# Nanobody substitutions against a Bradyrhizobium proteic killer suppression protein

Target, the proteic killer suppression protein from Bradyrhizobium: MIRNFKGKFAEPILQGRRVPKGFPANLAKVARRKLIMVDAATFLEALNSPPGNRLEALRGDLAGKHSIRINDQWRVVFRWTDAGPEDVEMIDYH

Starting nanobody and first baseline, numbered sequentially along the chain: QVKLQESGGGLVQPGESLTLSCAVSVRISDLLFVGWYRQAPGKQREMVASIYSRGSIDYLDSVKGRFTVSRDNTKNTVKLQMNSLKPEDTAIYYCNAYLIRGRKFYEYWGQGTQVTVSS

Computed backbone of the complex, before any changes:
């Protein structure tokens, strides 16, 4: 279960609320499904499926975080902890 | 293994209603997502309506207000009430389910049921 969110996009989209300005409205349903998968996963490696998630450990300024893809540009980014995913956010990552 | 079997498709006139049903071989409460997709000839399969395990629902924008998805956990069925049907709703409708078991998500599909709305 997601412990907390970062930024303005992830929480409203997970809850099915109005899509915040700055996030592509046409991606909202795909993004919501990805957030639900992050919320439901009890093991990090579950997020390797489906393969289109392309689960990735991040580097640099985002070291210690992981991402799964919404599309070629947007990702769900989070810190995986034993208590659940933290700092869950959606980032334009092109 | 999860099995999904659709029923309730048919031929109707514009403006009429149909109810699709999907029998699910596991408890619906164990599914992360369950719902309906459709595919018209020459088009890609698209999500029509989806229920996730916590009860929230997504609809394709073009069916909002006309279609209602519901689940009956006692009967292990998922239903799609389709009102005010239009020729553009003509498609094969598929039941679809997702679940997590252990360290993997699994996806399942029914065989499909044809819905035809005459012009």
């Amino acid at each position: 279960m997601i412990r907390n969110f970062k930024g303005k996009f992830a929480e409203p989209i997970l809850q099915g609320r109005r899509v915040p300005k700055g996030f592509p409205a046409n991606l909202a349903k795909v993004a919501r499904r990805k957030l639900i998968m992050v919320d439901a996963a009890t093991f990090l490696e579950a997020l390797n499926s489906p393969p289109g998630n392309r689960l990735e450990a991040l580097r640099g300024d985002l070291a210690g975080k992981h991402s799964i893809r919404i599309n070629d540009q947007w990702r769900v980014v989070f810190r995986w902890t034993d208590a659940g995913p933290e700092d869950v956010e959606m980032i334009d990552y092109h | 293994q999860v099995k999904l079997q659709e029923s309730g498709g048919g031929l109707v006139q514009p403006g009429e209603s149909l109810t699709l049903s999907c029998a699910v071989s596991v408890r619906i409460s164990d599914l992360l997502f369950v719902g309906w997709y459709r595919q018209a000839p020459g088009k890609q399969r698209e999500m029509v309506a989806s229920i996730y395990s916590r009860g929230s629902i997504d609809y394709l924008d073009s069916v909002k207000g006309r279609f209602t998805v519901s689940r009956d956990n006692t009967k292990n069925t998922v239903k799609l009430q389709m009102n005010s049907l239009k020729p553009e709703d003509t498609a094969i409708y598929y039941c679809n389910a997702y679940l997590i078991r252990g360290r993997k998500f699994y996806e399942y599909w029914g065989q499909g049921t044809q819905v035809t709305v005459s012009s």

All structures here are predicted, and every verdict on binding is computed from them rather than measured.

## 1. S50K

What happens when the nanobody's S50, in CDR2, becomes lysine?

Prediction: A large loss. S50 hydrogen bonds to the target's R33, whereas the mutant cannot be placed reliably on the target. A long, positive side chain probably crowds and repels that arginine. The starting design remains the baseline.

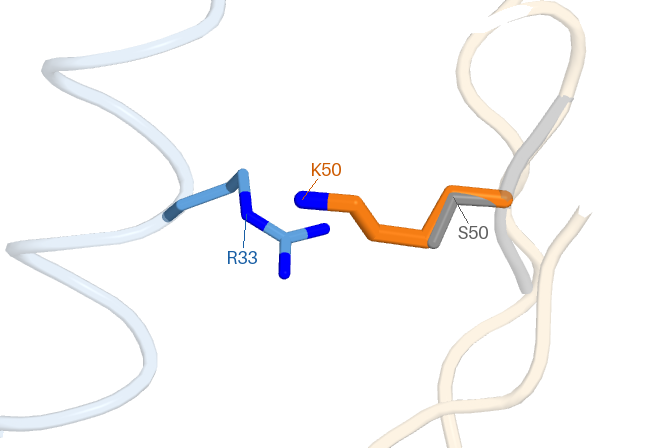
S50K overlaid on the baseline's pose near the target's R33, with the old side chain gray, the new one orange and target residues blue. Each close-up shows one of several predicted models, with close polar atoms joined by dashes; the text counts only contacts that most of the models share.

## 2. R54N

How does asparagine compare with arginine at CDR2 position 54?

Prediction: The modelled interface improves, and R54N enters the baseline. R54 has no consistent partner here, while N54 hydrogen bonds to the backbone of the target's L14. The short amide seems to anchor the loop well enough to offset the loss of hydrogen bonds from the binder's S50 and S56 to the target's R33 and R32, respectively.

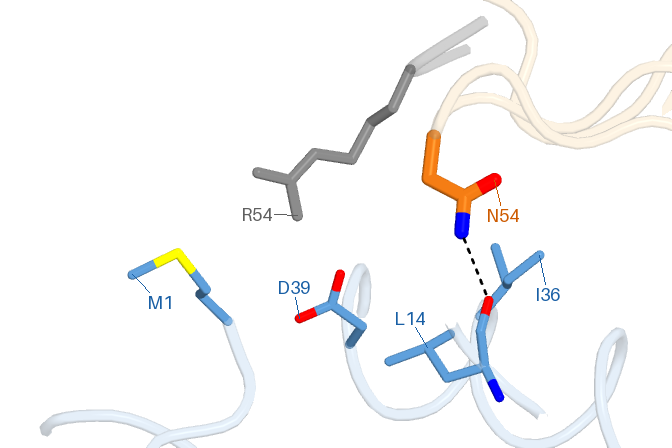
R54N with the target's M1, L14, I36 and D39.

## 3. L32F and S56T

What follows from L32F in CDR1 together with S56T in CDR2?

Prediction: The pair is predicted to be severely damaging and is dropped. In the baseline, L32 rests against the target's I36, M37 and A40, and S56 only grazes its L14 and R32. The mutant has no dependable binding mode. A rigid ring may overfill the leucine's space, but threonine's added branch could also be responsible.

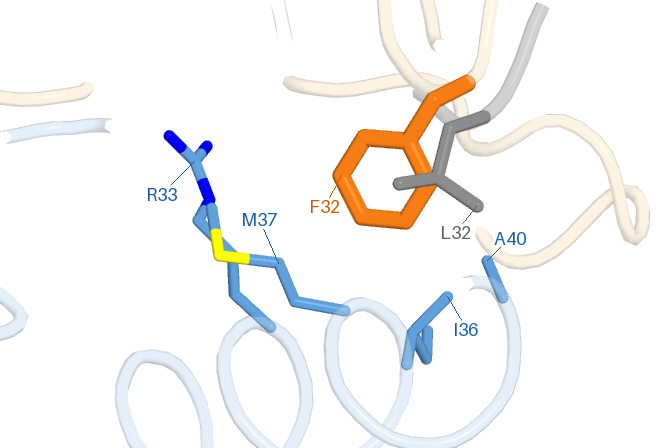
L32F beside the target's R33, I36, M37 and A40.

## 4. Y59G

What does glycine do in place of CDR2's Y59?

Prediction: The modelled interface deteriorates sharply, so Y59 stays. The tyrosine merely brushes the target's K29, and G59 makes a backbone hydrogen bond to it. The binder's Y37 and S56 also gain hydrogen bonds, but its N54 loses the target's L14 and its L32 loses M37. Removing the ring may loosen the nanobody's own structure.

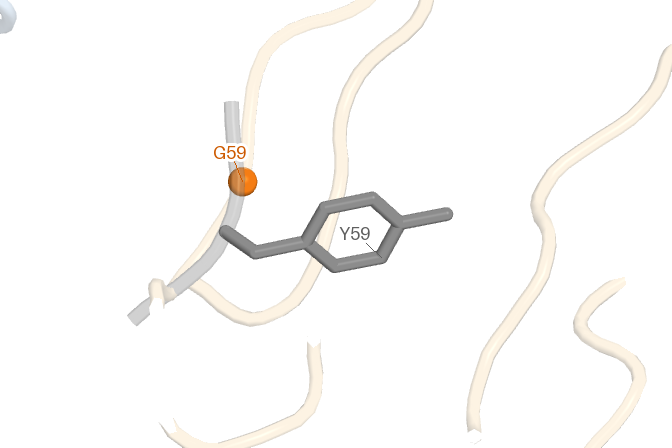
Y59G, with no target residue near enough to be drawn.

## 5. S53G

How does the design respond to glycine at CDR2 position 53?

Prediction: S53G is predicted to impair binding and is not kept. The serine's faint contact with the target's I36 disappears, as does the bond from the binder's N54 to the target's L14. The binder's S50 and S56 regain their hydrogen bonds, yet the extra flexibility of glycine may unsettle the loop.

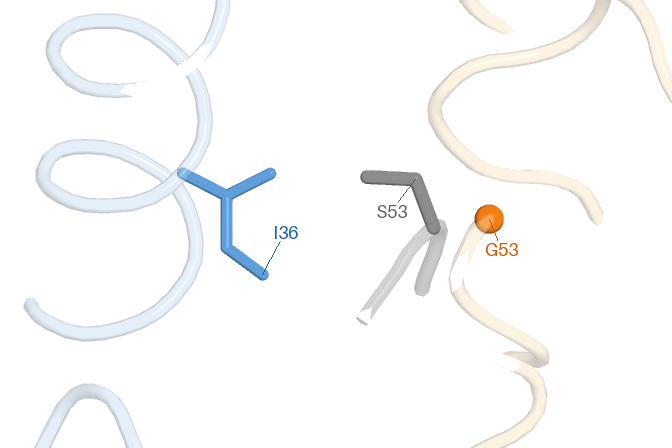
S53G next to the target's I36.

## 6. Y59F

What is the effect of phenylalanine at the binder's position 59?

Prediction: Y59F is predicted to be tolerated, without displacing the baseline. A marginal contact with the target's K29 becomes a backbone hydrogen bond. Glycine makes that bond too and fares far worse, which suggests that the ring matters and the tyrosine hydroxyl is dispensable.

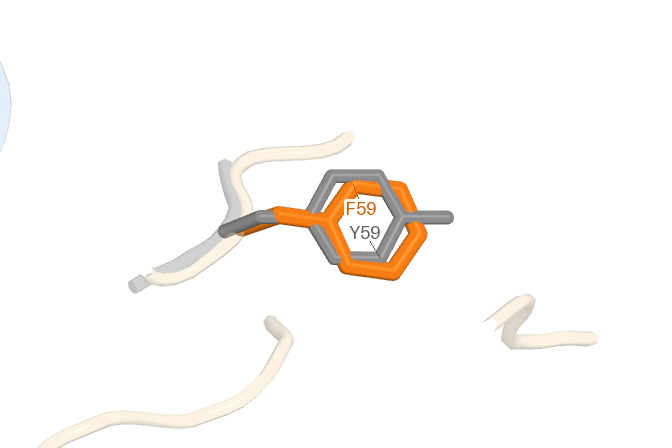
Y59F, shown without target residues because none is close enough.

## 7. Y52D and D58N

What comes of combining Y52D and D58N in CDR2?

Prediction: A heavy loss, leaving the baseline as it is. Y52 lies against the target's R32, R33 and I36, while D58 touches its K29 and forms a salt bridge with its R32. The mutant's position on the target is uncertain. Losing either the broad ring or the well-placed charge could explain this, and a new acid at 52 apparently cannot compensate.

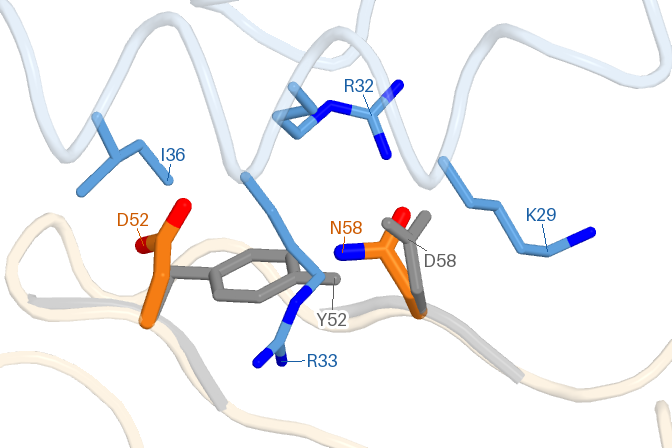
Y52D and D58N superimposed on the baseline's pose, with the target's K29, R32, R33 and I36.

## 8. N54V

How does valine fare at CDR2 position 54?

Prediction: Binding is predicted to suffer greatly, and N54 is retained. Valine's nonpolar side chain cannot reproduce the hydrogen bond to the target's L14 backbone and finds no lasting contact. The binder's L32, K104 and F105 also lose some packing, so the effect seems to spread, despite new contacts from its S56 and F105.

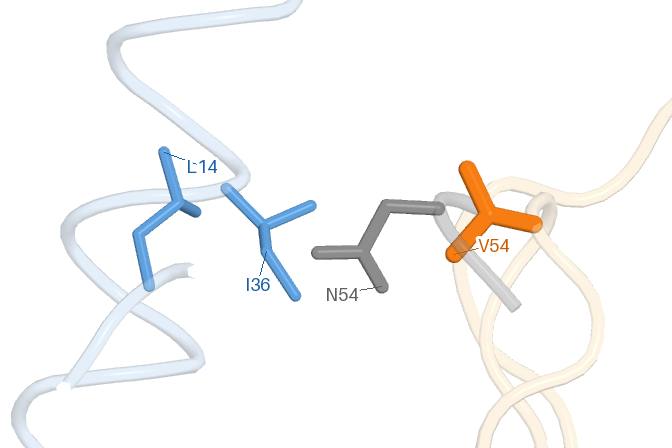
N54V near the target's L14 and I36.

## 9. N54Q

And glutamine at the same position?

Prediction: A loss, though smaller than with valine, so N54 stays. Glutamine keeps the amide but adds a carbon, missing the target's L14 backbone and only skimming its R32 and I36. Hydrogen bonds return at the binder's S50 and S56 without making up the difference. Reach appears to count as well as polarity.

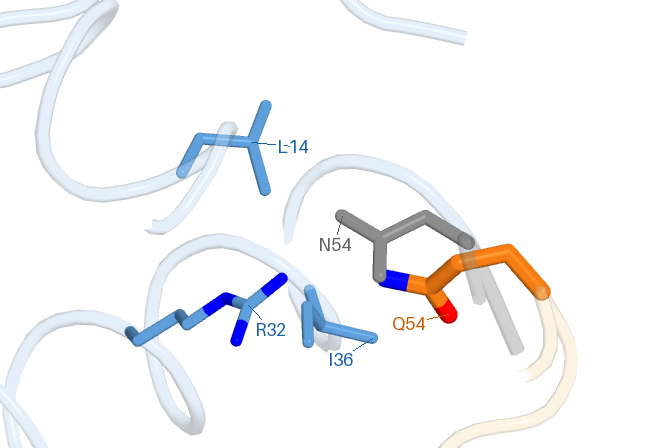
N54Q with the target's L14, R32 and I36.

## 10. K104Q

What changes when CDR3's K104 becomes glutamine?

Prediction: The result is essentially level, and K104 remains. The lysine leans on the target's S49, whereas glutamine sits loosely by its A46 and S49. Neither that packing nor the positive charge seems to contribute much.

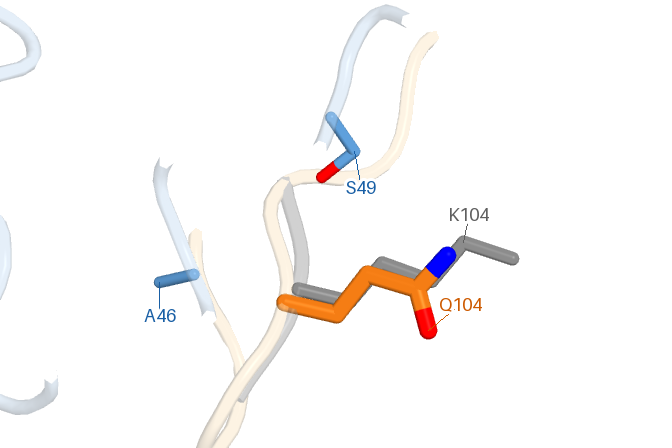
K104Q alongside the target's A46 and S49.

## 11. Y59W

How does tryptophan compare with tyrosine at the binder's position 59?

Prediction: There is no appreciable gain or loss, and the baseline holds. W59 makes a backbone hydrogen bond to the target's K29, while the binder's K104 slips off the target's S49. All three aromatic residues perform alike here, consistent with a supporting role within the nanobody.

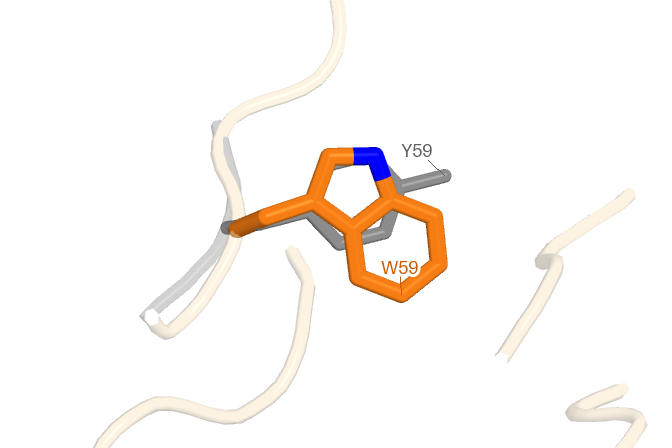
Y59W, with no target residue within drawing range.

## 12. R103T and F105L

What do R103T and F105L do together in CDR3?

Prediction: The modelled interface deteriorates badly, and neither is adopted. T103 keeps contact with the target's F43 and a backbone bond to its A46, but loses the salt bridge to its E45. L105 still meets the target's M37 and S49, yet gives up packing against A41, A46 and L47 and the backbone bond to S49. Lost charge pairing and lost nonpolar coverage may both contribute.

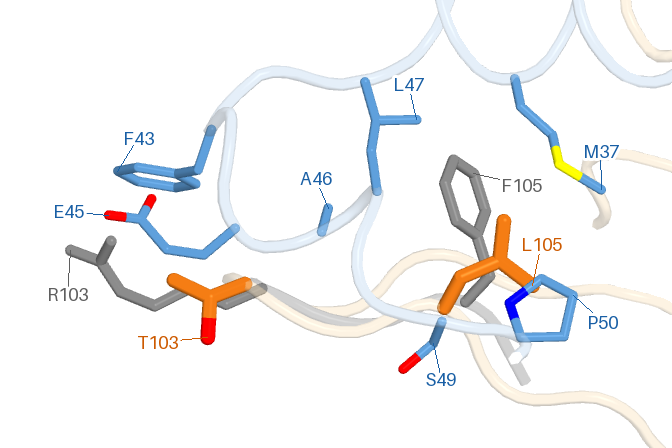
R103T and F105L among the target's M37, F43, E45, A46, L47, S49 and P50.

## 13. F33W

What happens when CDR1's F33 becomes tryptophan?

Prediction: F33W is predicted to be advantageous and joins the baseline. Both rings lie against the target's R33, I36 and M37, but the larger indole may fill this space better. The binder's Y37, S50 and Y52 all gain hydrogen bonds to the target's R33, suggesting that the arginine is better enclosed. In exchange, the binder's L32 loses the target's M37, and its R103 loses the backbone bond to A46.

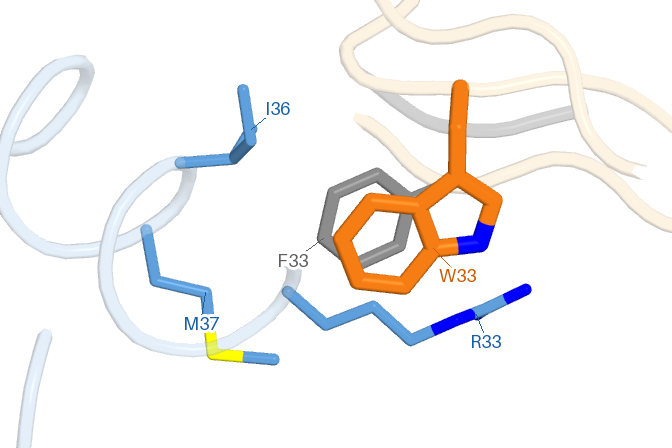
F33W against the target's R33, I36 and M37.

## 14. Y98W

What does tryptophan do at CDR3 position 98?

Prediction: The modelled interface is about as good as before, so Y98W is not carried forward. Tyrosine contacts the target's M37, and tryptophan also reaches its P50. Touching more of the target does not necessarily bring a predicted gain.

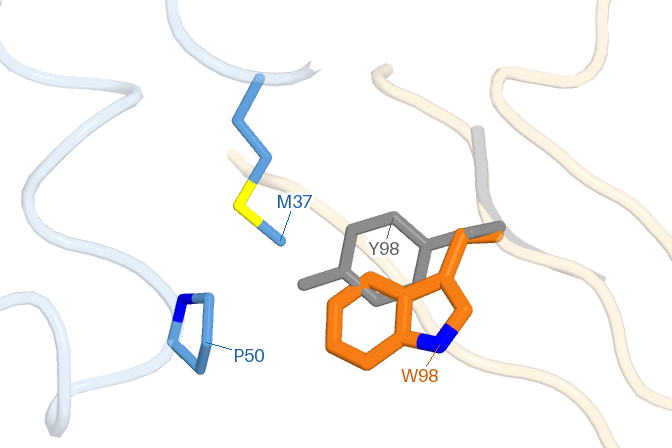
Y98W with the target's M37 and P50.

## 15. S50Y and Y52W

How does CDR2 respond to S50Y plus Y52W?

Prediction: The pair is predicted to impair binding drastically and is discarded. In the baseline, both residues hydrogen bond to the target's R33, and Y52 also covers its R32 and I36. No trustworthy arrangement emerges for the mutant. Crowding around the arginine is plausible, as with S50K, but the two substitutions cannot be judged separately.

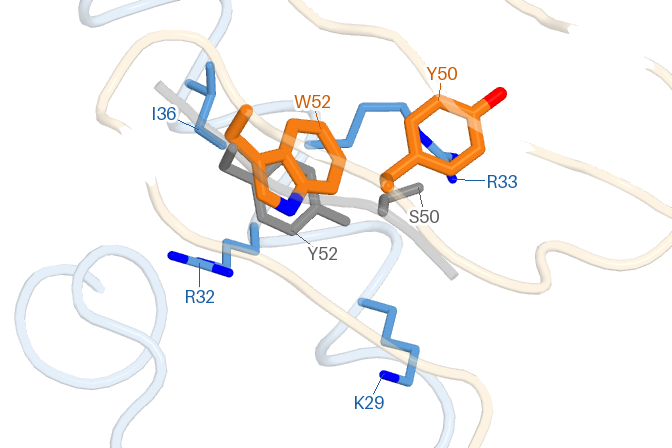
S50Y and Y52W near the target's K29, R32, R33 and I36.

## 16. N54R and Y98M

What results from N54R in CDR2 alongside Y98M in CDR3?

Prediction: A gain, and both enter the baseline. R54 trades the bond to the target's L14 for a salt bridge with its D39, while flexible M98 contacts the target's P50 instead of M37. The binder's S56 and D58 gain contacts with the target's R32, although framework D61 loses its salt bridge to the target's K29.

Arginine has no stable partner at 54 in the starting design, so its value may depend on having W33 or M98 present. Neither substitution can take the credit alone.

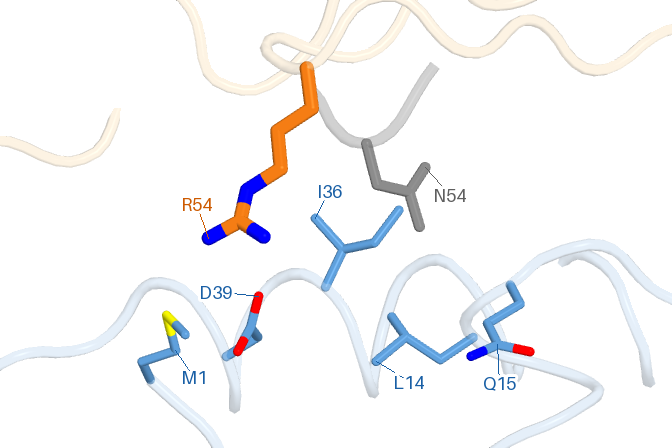
N54R with the target's M1, L14, Q15, I36 and D39.

## 17. D58W

What is the effect of tryptophan at CDR2 position 58?

Prediction: D58W is predicted to be highly damaging, so D58 stays. The aspartate sits against the target's R32 in a salt bridge, and the mutant cannot be positioned with any certainty. A bulky, neutral ring probably both breaks the charge pair and crowds the site.

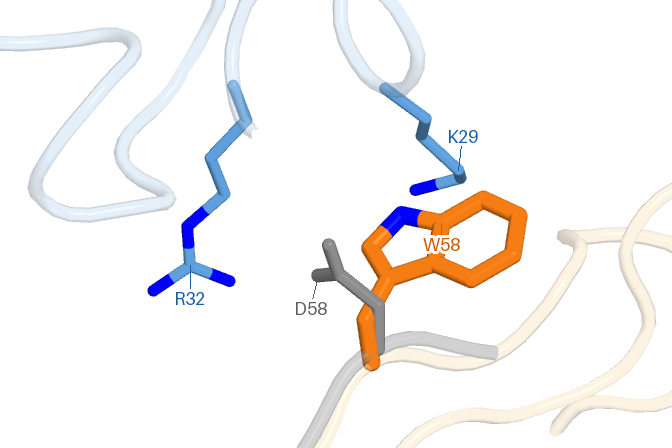
D58W placed on the baseline's pose beside the target's K29 and R32.

## 18. F105L

How does F105L in CDR3 fare by itself?

Prediction: The modelled interface deteriorates, and F105 is kept. Leucine retains the target's M37 and the backbone bond to S49 and reaches P50, but leaves A41, A46 and L47. New contacts from the binder's I100 and R103 do not compensate. The broader ring seems better suited to this nonpolar patch.

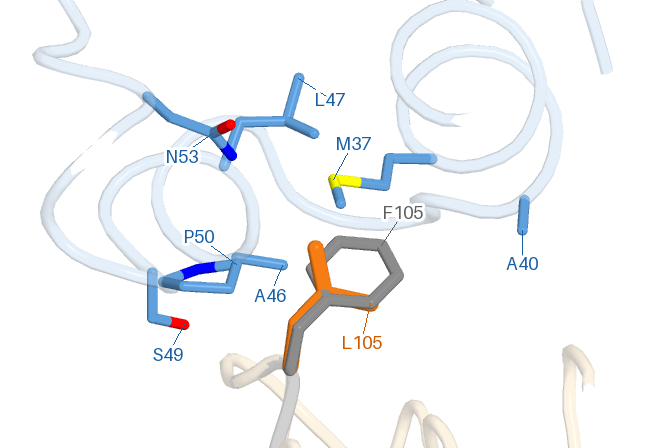
F105L amid the target's M37, A40, A46, L47, S49, P50 and N53.

## 19. K104R

What does arginine do in place of CDR3's K104?

Prediction: K104R is predicted to be neutral, and the baseline stands. Lysine's packing against the target's S49 gives way to light contact with its A46 and S49. As with glutamine, the side chain's identity seems to matter little.

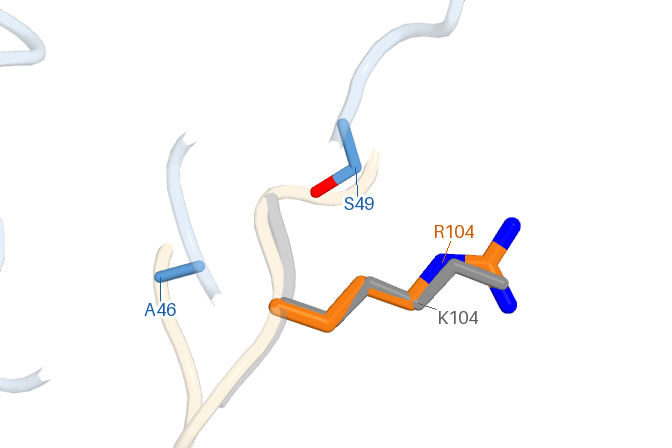
K104R by the target's A46 and S49.

## What does this target want from a binder?

The best design is mutant 16: QVKLQESGGGLVQPGESLTLSCAVSVRISDLLWVGWYRQAPGKQREMVASIYSRGSIDYLDSVKGRFTVSRDNTKNTVKLQMNSLKPEDTAIYYCNAMLIRGRKFYEYWGQGTQVTVSS

It differs from the start only by F33W and Y98M, since position 54 returns to arginine. Its interface is predicted with confidence and is modelled as far better than the starting one.

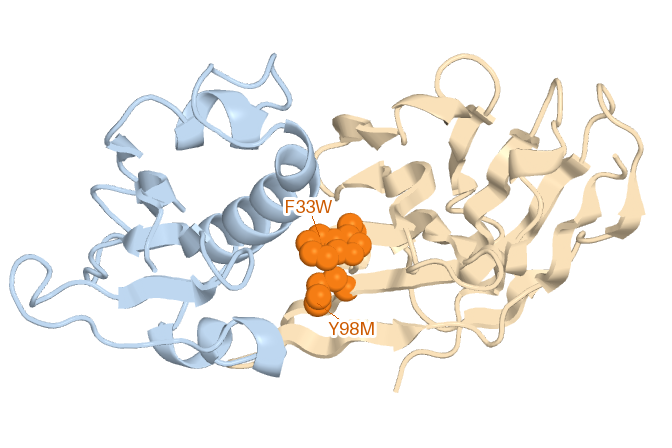
The final complex, with the target pale blue, the binder pale orange and side chains that differ from the start as orange spheres.

The predictions favor nonpolar coverage of the target's helical I36 and M37 and the nearby A40, A41, A46 and L47. The binder supplies this through L32, tryptophan in preference to phenylalanine at 33, and phenylalanine in preference to leucine at 105.

Around the target's R32 and R33, they favor keeping the binder's acidic D58, aromatic Y37 and Y52, and small polar S50 and S56. The binder's R103 complements the target's E45. Position 54 appears to need a polar group that reaches a partner: asparagine to the target's L14 backbone or, with W33 and M98 present, arginine to its D39.

Position 104 accepts lysine, glutamine or arginine, and 59 accepts each aromatic residue tried. The predictions argue against bulk or positive charge at 50, replacing the acid at 58, valine or glutamine at 54, and glycine at 53 or 59, even though those last two positions hardly meet the target.